# An antibody Fv against a YdhG-like domain

A proline, set in a loop between two helical stretches, lay at the centre of the site studied on this YdhG-like domain-containing protein from a Gracilibacteria bacterium. The binder was an antibody Fv. Every structure and every effect on binding described here was computed, not measured.

Target sequence: MQTPQTIQDYISQFPQDIQIILENIKKLISETNPQLTQSINYGIPTFKHKGKNFVHFGAFKDHIGFFPGPKTIEKFKSDLQDFKISKGTIQFSLDKKIPYDLIQKIVDYKNKEEAK

Starting design: VH: EVQLQESGPSLVKPSQTLSLTCSVTGDSNNRIQWSWIRKFPGNKLEYMGYIYIKDRTFYHPSLKSRISITRDTSKNQHYLQLSSVTTEDTATYYCANGGLHYWGEGTLVTVSA VL: DIVLTQSPATLSVTPGDSVSLSCRASQSISNKLHWYQQKSHESPRLLIKYASTLNSGIPSRFSGSGSGTDFTLSINSVETEDFGMYFCQQQLTDLRTFGGGTKLEIK

Predicted complex (target, then binder):
């Protein structure tokens, strides 16, 4: 497959267990706000709100990368103590359970902040 | 555009190892999953397995003891080995990407004494 | 194993007819069902992905529908180039499985 055109195309290139994780993340983001639009930016799944990047996510060799942005990461710093983080990026290891409840909290927060 | 091409012998004797190469062009070979599929006489398709990233594989349970899928990123190639073949392994063999959007042209392999 | 049952096995039609091909899964596969066409001496060609999404470059006379266990490929006004084999394929599990195929042939 060339560069994926859709998030579904991106997801299709992964093993079953990783596809399930990516679909769950896609679903929880899209259900948070139906007005978010989907795209591929930087080669990975991206949700946008009114043309601006809202979050990115993708699968890597040993982790899921979640990209809510540096302001959001700073807000959730105390909740992210057990995760590898960097500027704008959180890594969720594939050797451990994916913390969907935490991802949901982050997405909910960012959605409320964007609504202002 | 991604293009895949299978190559290898068209005739293999029973008990030998079938070895095929898939050559990929039009892609940086950074795609993360590569698959092998075969079509038997009578138009039956069987998914044989994949290689994911460098060395994570999945194999069809009926083939697991005989199959190996490997890759060489520097050559943009991935490989199928199927050991201890019988005439029941006669088929057209295809390589494809992980999502099965792009398929090679296929190569007929006949297993005959 | 997720078994995909395609029907009919053979469908004889005249160009211009509209047809529907069935694929039934042995368990729910959500929308993870793809349709392929394979003509003689060619490799499979992806027509429909995720049950209903038309693949790039595929004529709009092809469409797909269904979810769960029952899926349909429809061809509106069959053209002579459409004759050949049609396969469904599920990608819910790592063991991807194919249907047995439907041969679309000229009456």
């Amino acid at each position: 497959m060339q560069t994926p055109q859709t998030i579904q195309d991106y997801i299709s290139q992964f093993p079953q267990d990783i596809q399930i994780i990516l679909e769950n993340i896609k679903k929880l983001i899209s259900e948070t706000n139906p007005q978010l639009t989907q795209s591929i930016n930087y080669g990975i799944p991206t949700f946008k709100h009114k043309g601006k990047n809202f979050v990115h996510f993708g699968a890597f060799k040993d982790h899921i990368g979640f990209f809510p942005g540096p302001k959001t990461i700073e807000k959730f710093k105390s909740d992210l103590q057990d995760f590898k983080i960097s500027k704008g990026t959180i890594q969720f290891s594939l050797d451990k359970k994916i913390p969907y409840d935490l991802i949901q909290k982050i997405v909910d927060y960012k959605n409320k902040e964007e609504a202002k | 555009e991604v293009q895949l091409q299978e190559s290898g012998p068209s005739l293999v004797k029973p008990s030998q190892t079938l070895s095929l190469t898939c050559s990929v062009t039009g892609d940086s070979n950074n795609r993360i999953q590569w698959s092998w599929i075969r079509k038997f006489p009578g138009n039956k398709l069987e998914y044989m397995g994949y290689i994911y990233i460098k060395d994570r594989t999945f194999y069809h349970p009926s083939l697991k003891s005989r199959i190996s899928i490997t890759r060489d990123t520097s050559k943009n190639q991935h490989y199928l080995q199927l050991s201890s073949v019988t005439t029941e392994d006669t088929a057209t063999y295809y390589c494809a990407n992980g999502g099965l959007h792009y398929w090679g042209e296929g190569t007929l392999v006949t297993v005959s004494a | 194993d997720i078994v995909l049952t395609q029907s009919p096995a053979t469908l004889s039609v005249t160009p211009g007819d509209s047809v529907s091909l069935s694929c039934r899964a042995s368990q729910s596969i959500s929308n993870k069902l793809h349709w392929y066409q394979q003509k003689s001496h060619e490799s499979p060609r992806l027509l429909i992905k995720y049950a209903s999404t038309l693949n790039s470059g595929i004529p709009s006379r092809f469409s797909g529908s269904g979810s769960g266990t029952d899926f349909t490929l429809s061809i509106n006004s069959v053209e002579t180039e459409d004759f050949g084999m049609y396969f469904c394929q599920q990608q819910l599990t790592d063991l991807r499985t194919f249907g047995g195929g439907t041969k679309l042939e000229i009456k």

Numbering is sequential along each chain, without an antibody scheme. Binder residues are marked heavy or light, and all others belong to the target.

Initially, heavy Y50, Y52 and R56 surrounded the proline, P15, while the light chain faced the helical residues Q8, D9, S12, Q16 and E23. Each round mutated the parent sequence, meaning the best design up to that point.

## The helix edge and the central loop

Round 1 changed K to A at light position 32, and predicted binding was weaker. The lysine had formed a salt bridge with E23, whereas alanine made no lasting contact. Hydrogen bonds from light N31 and Q91 also disappeared. The charge pair probably helped anchor this edge, and lysine was kept.

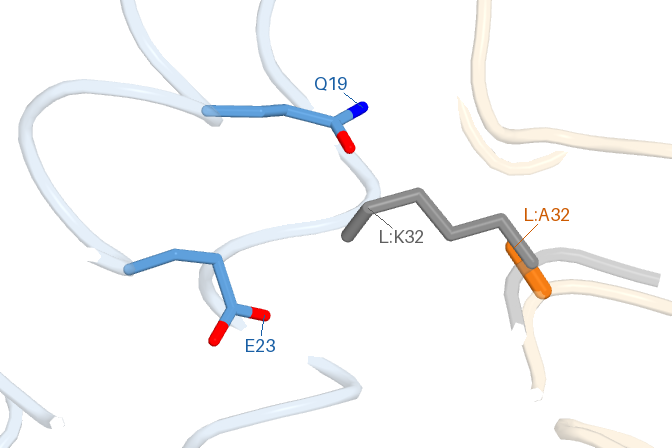
Light K to A at position 32 near target Q19 and E23, with the old side chain gray, the new one orange and the target residues blue. Here and below, any dashes link polar atoms that lie close in one sampled model; the text goes by what most predictions agree on, which may be fewer bonds.

Round 2 combined Q to P at heavy position 33 with I to Q at heavy position 53, and was predicted to stabilize the complex. Heavy Q33 had only grazed Q13, F14 and P15, but proline's compact ring settled against them. Heavy Q53 preserved the contact with K61 and added a hydrogen bond to its backbone, which an isoleucine side chain cannot offer. New contacts also appeared at M1 and Q2. Either mutation could have been responsible, and both entered the parent sequence.

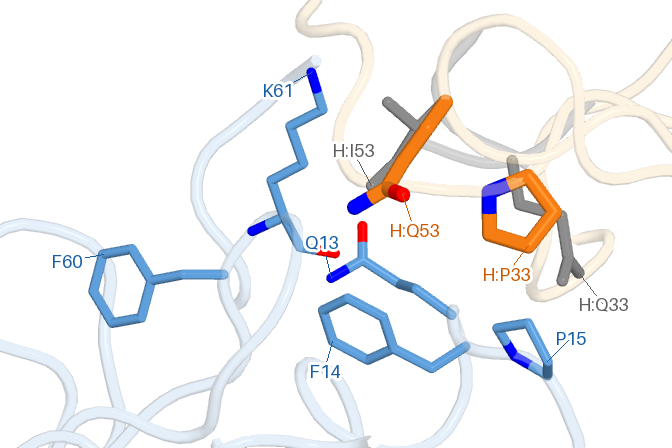
Heavy Q to P at position 33 and I to Q at position 53, with target Q13, F14, P15, F60 and K61.

In round 3, R to F at heavy position 31 and D to N at light position 94 weakened the modelled interaction. Heavy R31 had rested on F60, while phenylalanine lay against K61. Light N94 stayed on Q16 but lost the hydrogen bond made through its own backbone. The two effects could not be separated, and neither mutation was retained.

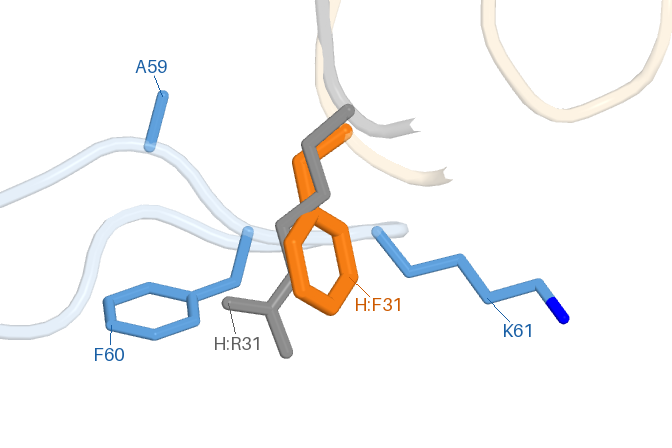
Heavy R to F at position 31, beside target A59, F60 and K61.

## The target's N terminus and the adjoining helix

Round 4 introduced N to D at heavy position 97 and Y to K at light position 50. This design was predicted to bind far more weakly and was discarded. Heavy D97 gave up the contact with M1, and light K50 touched Q8 alone where the ring had also covered S12. Lost packing may have contributed, as may the cost of bringing new charges into the interface.

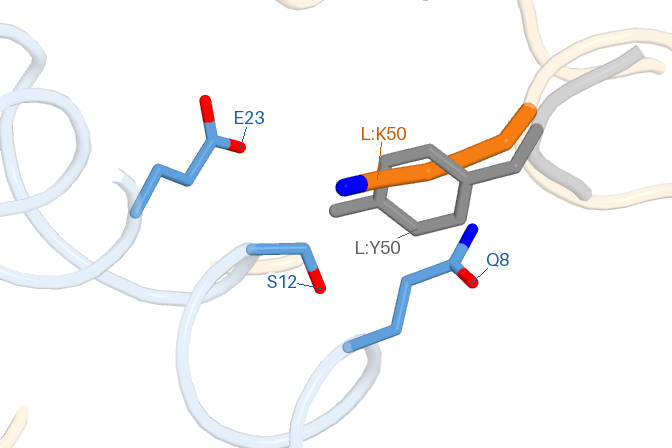
Light Y to K at position 50, with target Q8, S12 and E23.

Round 5 paired D to G at heavy position 27 with Y to E at heavy position 50, and was predicted to destabilize the complex severely. In the parent sequence, which stood, heavy D27 shared a backbone hydrogen bond with M1 and heavy Y50 lay against P15. The variant could not be placed reliably on the target, so its contacts offered no explanation.

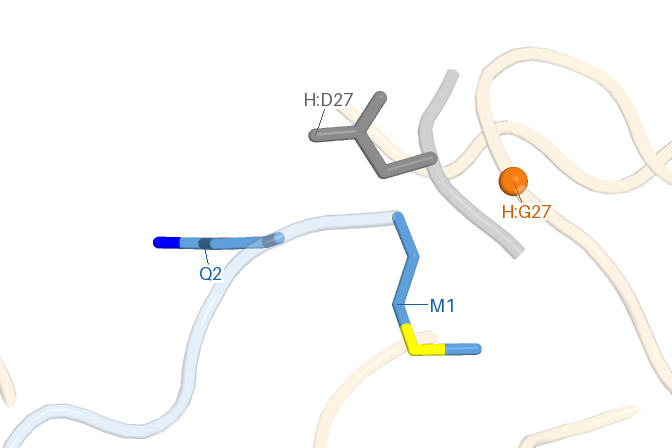
Heavy D to G at position 27, near target M1 and Q2.

With Q to Y at light position 91 in round 6, predicted binding became stronger. Glutamine's hydrogen bond to the S12 backbone gave way to ring packing against S12 and Q19. Light Y50 also gained hydrogen bonds to D9 and S12, although heavy Q53 lost its bond to K61. The larger side chain plausibly improved the fit against the helices, and it was carried forward.

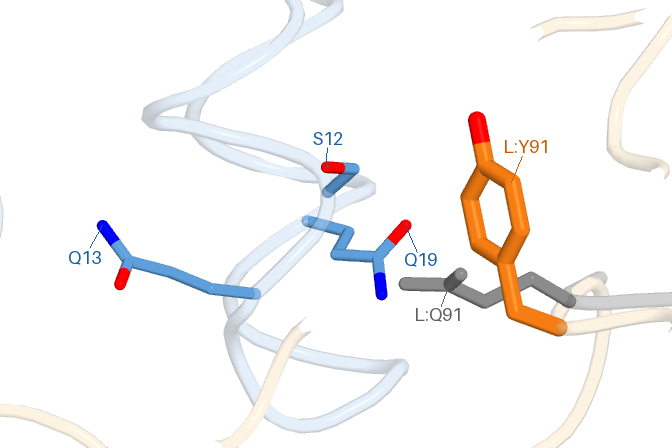
Light Q to Y at position 91, among target S12, Q13 and Q19.

Round 7 changed Y to S at heavy position 50 and Y to F at light position 50, a combination expected to hurt binding. Heavy S50 no longer reached P15. Light F50 still lay over Q8, D9 and S12 but, lacking a hydroxyl, formed no hydrogen bonds with them. Either loss could have mattered, and both tyrosines stayed.

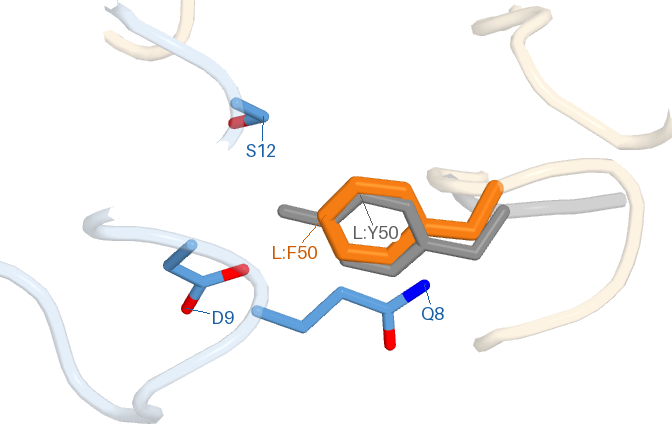
Light Y to F at position 50, facing target Q8, D9 and S12.

In round 8, D to N at heavy position 27 and Y to D at light position 50 left predicted binding about the same. Light D50 surrendered the tyrosine's contacts and put a negative charge near D9. However, heavy N27 made a backbone hydrogen bond with M1, which aspartate by then only brushed, and heavy Q53 bonded to the backbone of F60 and K61. Gains may have offset losses, and the parent sequence was unchanged.

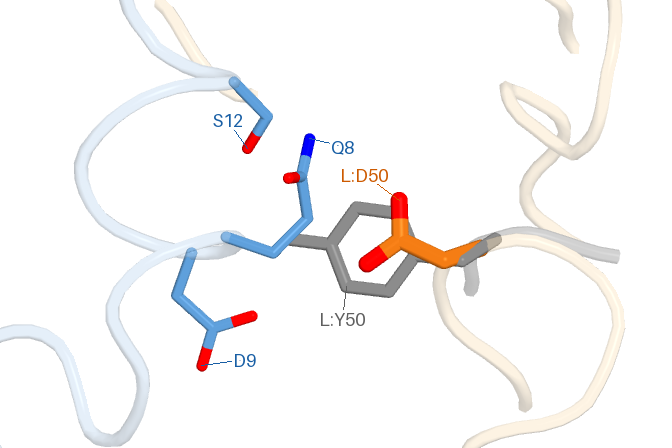
Light Y to D at position 50, alongside target Q8, D9 and S12.

## Around Q16, F60 and M1

Round 9 brought together S to G at heavy position 28 and D to Y at light position 94. The modelled interaction became much weaker, and both were dropped. Heavy S28 had scarcely met M1, whereas light D94 had packed and hydrogen-bonded against Q16. Disruption at Q16 was plausible, but no trustworthy arrangement of the complex emerged to support that reading.

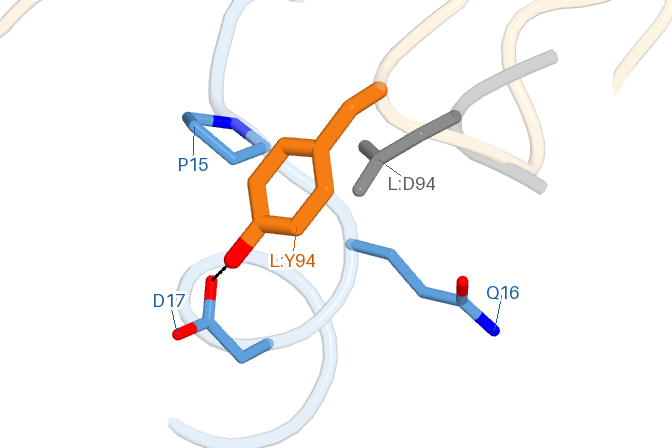
Light D to Y at position 94, with target P15, Q16 and D17.

The round 10 variant, carrying R to N at heavy position 31 and D to N at light position 94, was predicted to bind more weakly and was set aside. Heavy N31 merely skimmed the surface around F60, where arginine had packed. Light N94 kept a hydrogen bond to the Q16 backbone but lost its other contacts there. The shared mutation in rounds 3 and 10 cast suspicion on light N94 without isolating it.

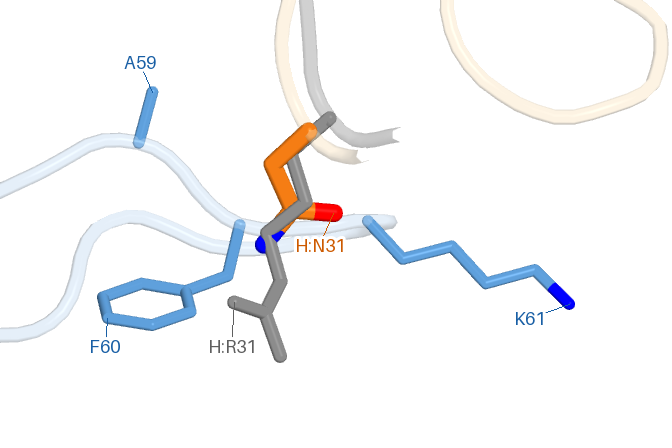
Heavy R to N at position 31, near target A59, F60 and K61.

Round 11 changed N to H at heavy position 97 and H to F at heavy position 101, and the design was predicted to bind more tightly. Heavy H97 reached M1, which asparagine no longer touched consistently, while heavy F101 rested on D9 as histidine had. Heavy Q53 and K54 gained contacts with F60 and K61, respectively. The rings may have filled the interface better, though their separate contributions were unknown. Both joined the parent sequence.

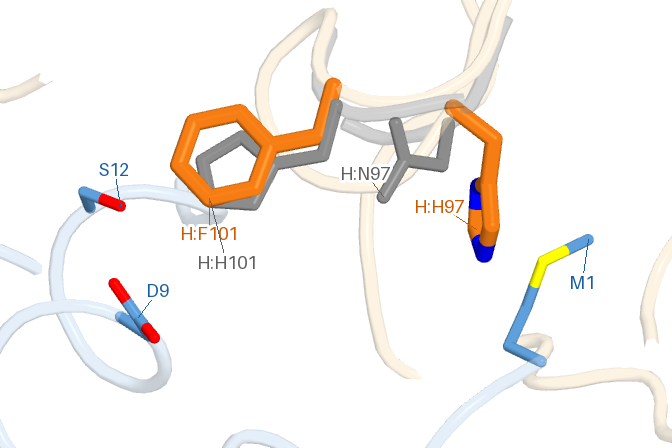
Heavy H to F at position 101 and N to H at position 97, with target M1, D9 and S12.

## The F14 and P15 surface and its borders

In round 12, I to E at heavy position 32 was predicted to destabilize the complex. Isoleucine had packed against Q13 and F14, but glutamate made only glancing contact with Q13, and heavy Y52 lost its contact with I18. A carboxylate was probably a poor partner for the nonpolar F14, and isoleucine remained.

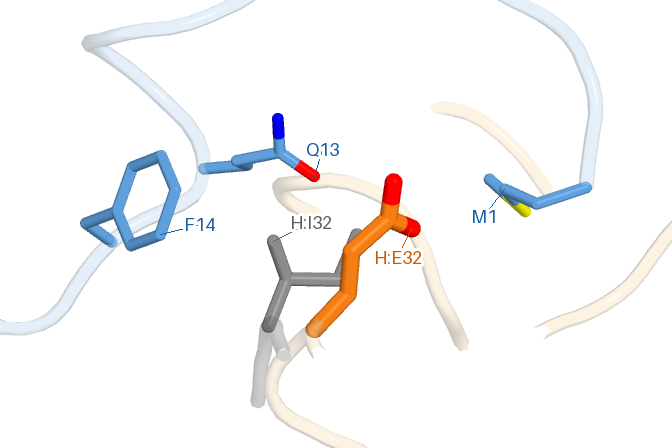
Heavy I to E at position 32, beside target M1, Q13 and F14.

Round 13 combined Y to R at heavy position 50 with H to Y at heavy position 97, and predicted binding was far weaker. Heavy R50 still touched P15, and heavy Y97 kept M1 while adding a hydrogen bond to the Q2 backbone. The likelier explanation lay with their neighbours, since heavy I32, P33 and Y52 lost their packing on F14, P15 and I18, respectively. Neither mutation was adopted.

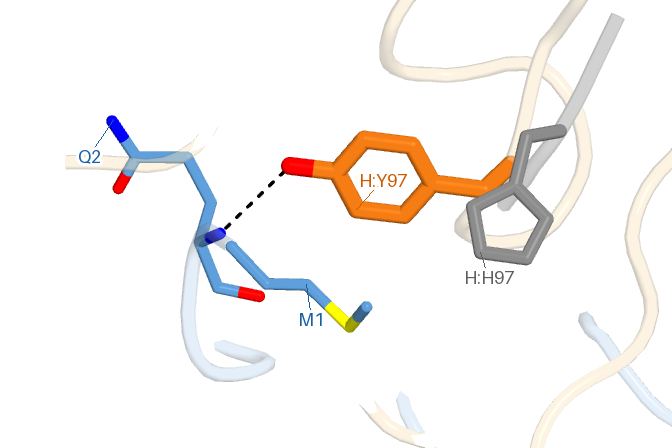
Heavy H to Y at position 97, with target M1 and Q2.

In round 14, H to V at heavy position 97 and D to V at light position 94 were expected to hurt binding greatly. Heavy V97 lost M1, and light V94 hardly met Q16, although light L92 picked up a hydrogen bond there. Short, branched, nonpolar valine may have suited one or both sites poorly. The parent sequence was retained.

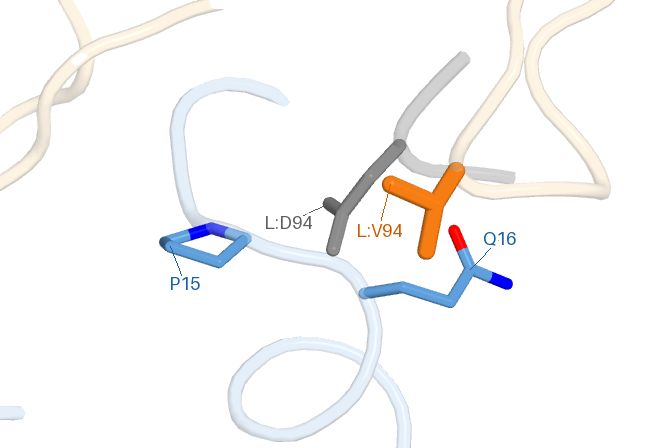
Light D to V at position 94, near target P15 and Q16.

## The flanks at F60 and D9

Round 15 changed R to L at heavy position 31, with no appreciable effect on the modelled interaction. Leucine lay against F60 as arginine had, suggesting that this contact relied on an aliphatic chain more than on charge. Light D94 lost the hydrogen bond from its backbone to Q16, so that bond alone probably did not explain rounds 3 and 10. Arginine was kept.

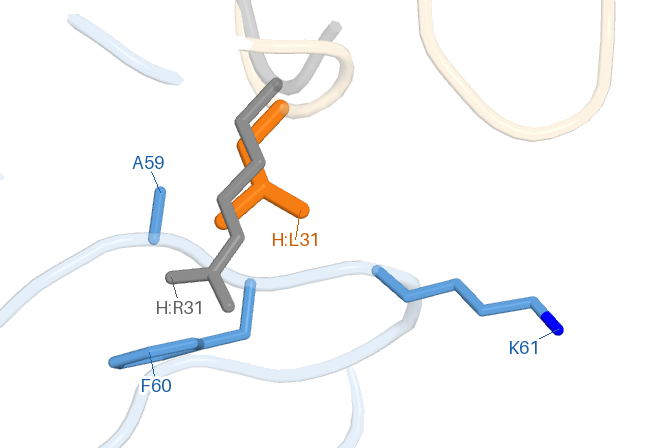
Heavy R to L at position 31, with target A59, F60 and K61.

Round 16 changed Y to R at light position 50, and the modelled interaction got weaker. Arginine retained Q8 and formed a salt bridge with D9, but lost the S12 packing and the tyrosine's hydrogen bonds. The charge pair apparently did not make up for that network, whose loss in round 8 had come with gains in the heavy chain. Tyrosine stayed.

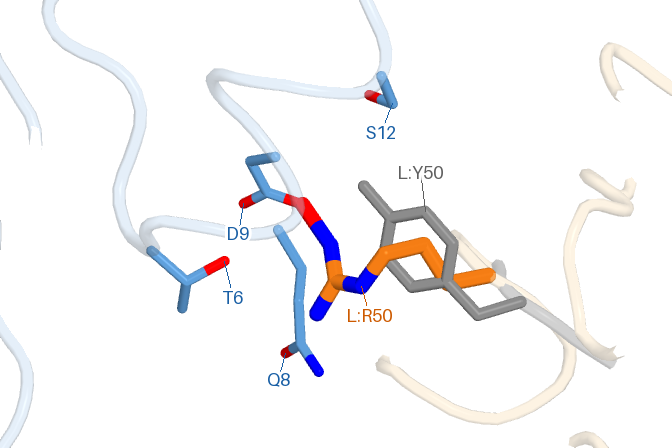
Light Y to R at position 50, facing target T6, Q8, D9 and S12.

## The interface as a whole

The best design came from round 11 and was predicted to bind far more tightly than the start, with a confidently modelled interface. Its new residues were heavy P33, Q53, H97 and F101, and light Y91.

Final design: VH: EVQLQESGPSLVKPSQTLSLTCSVTGDSNNRIPWSWIRKFPGNKLEYMGYIYQKDRTFYHPSLKSRISITRDTSKNQHYLQLSSVTTEDTATYYCAHGGLFYWGEGTLVTVSA VL: DIVLTQSPATLSVTPGDSVSLSCRASQSISNKLHWYQQKSHESPRLLIKYASTLNSGIPSRFSGSGSGTDFTLSINSVETEDFGMYFCQQYLTDLRTFGGGTKLEIK

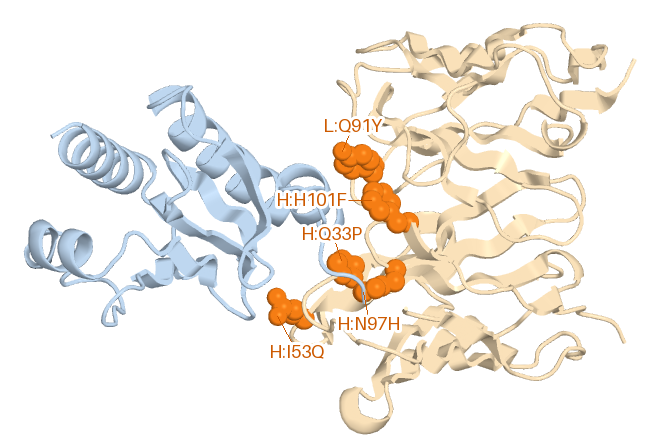
The whole final complex, with the target pale blue, the binder pale orange and side chains that differ from the start as orange spheres.

The predictions favored nonpolar and aromatic cover over F14, P15 and I18, supplied by heavy I32, P33, Y50 and Y52. Along the helices, they favored a hydrogen-bonding tyrosine at light 50, a tyrosine ring at light 91, lysine at light 32 opposite E23, and probably aspartate at light 94 against Q16. Heavy Q53 at the F60 and K61 backbone, heavy H97 on M1 and heavy F101 on D9 were, like heavy P33, supported only by paired mutations. Heavy 31 accepted either arginine or leucine against F60.

The changes to avoid were an acid at heavy 32, removal of the lysine at light 32 and arginine at light 50, together with, less certainly, replacements of heavy Y50 or light D94. A new salt bridge or hydrogen bond did not ensure stronger predicted binding when the surrounding packing was lost.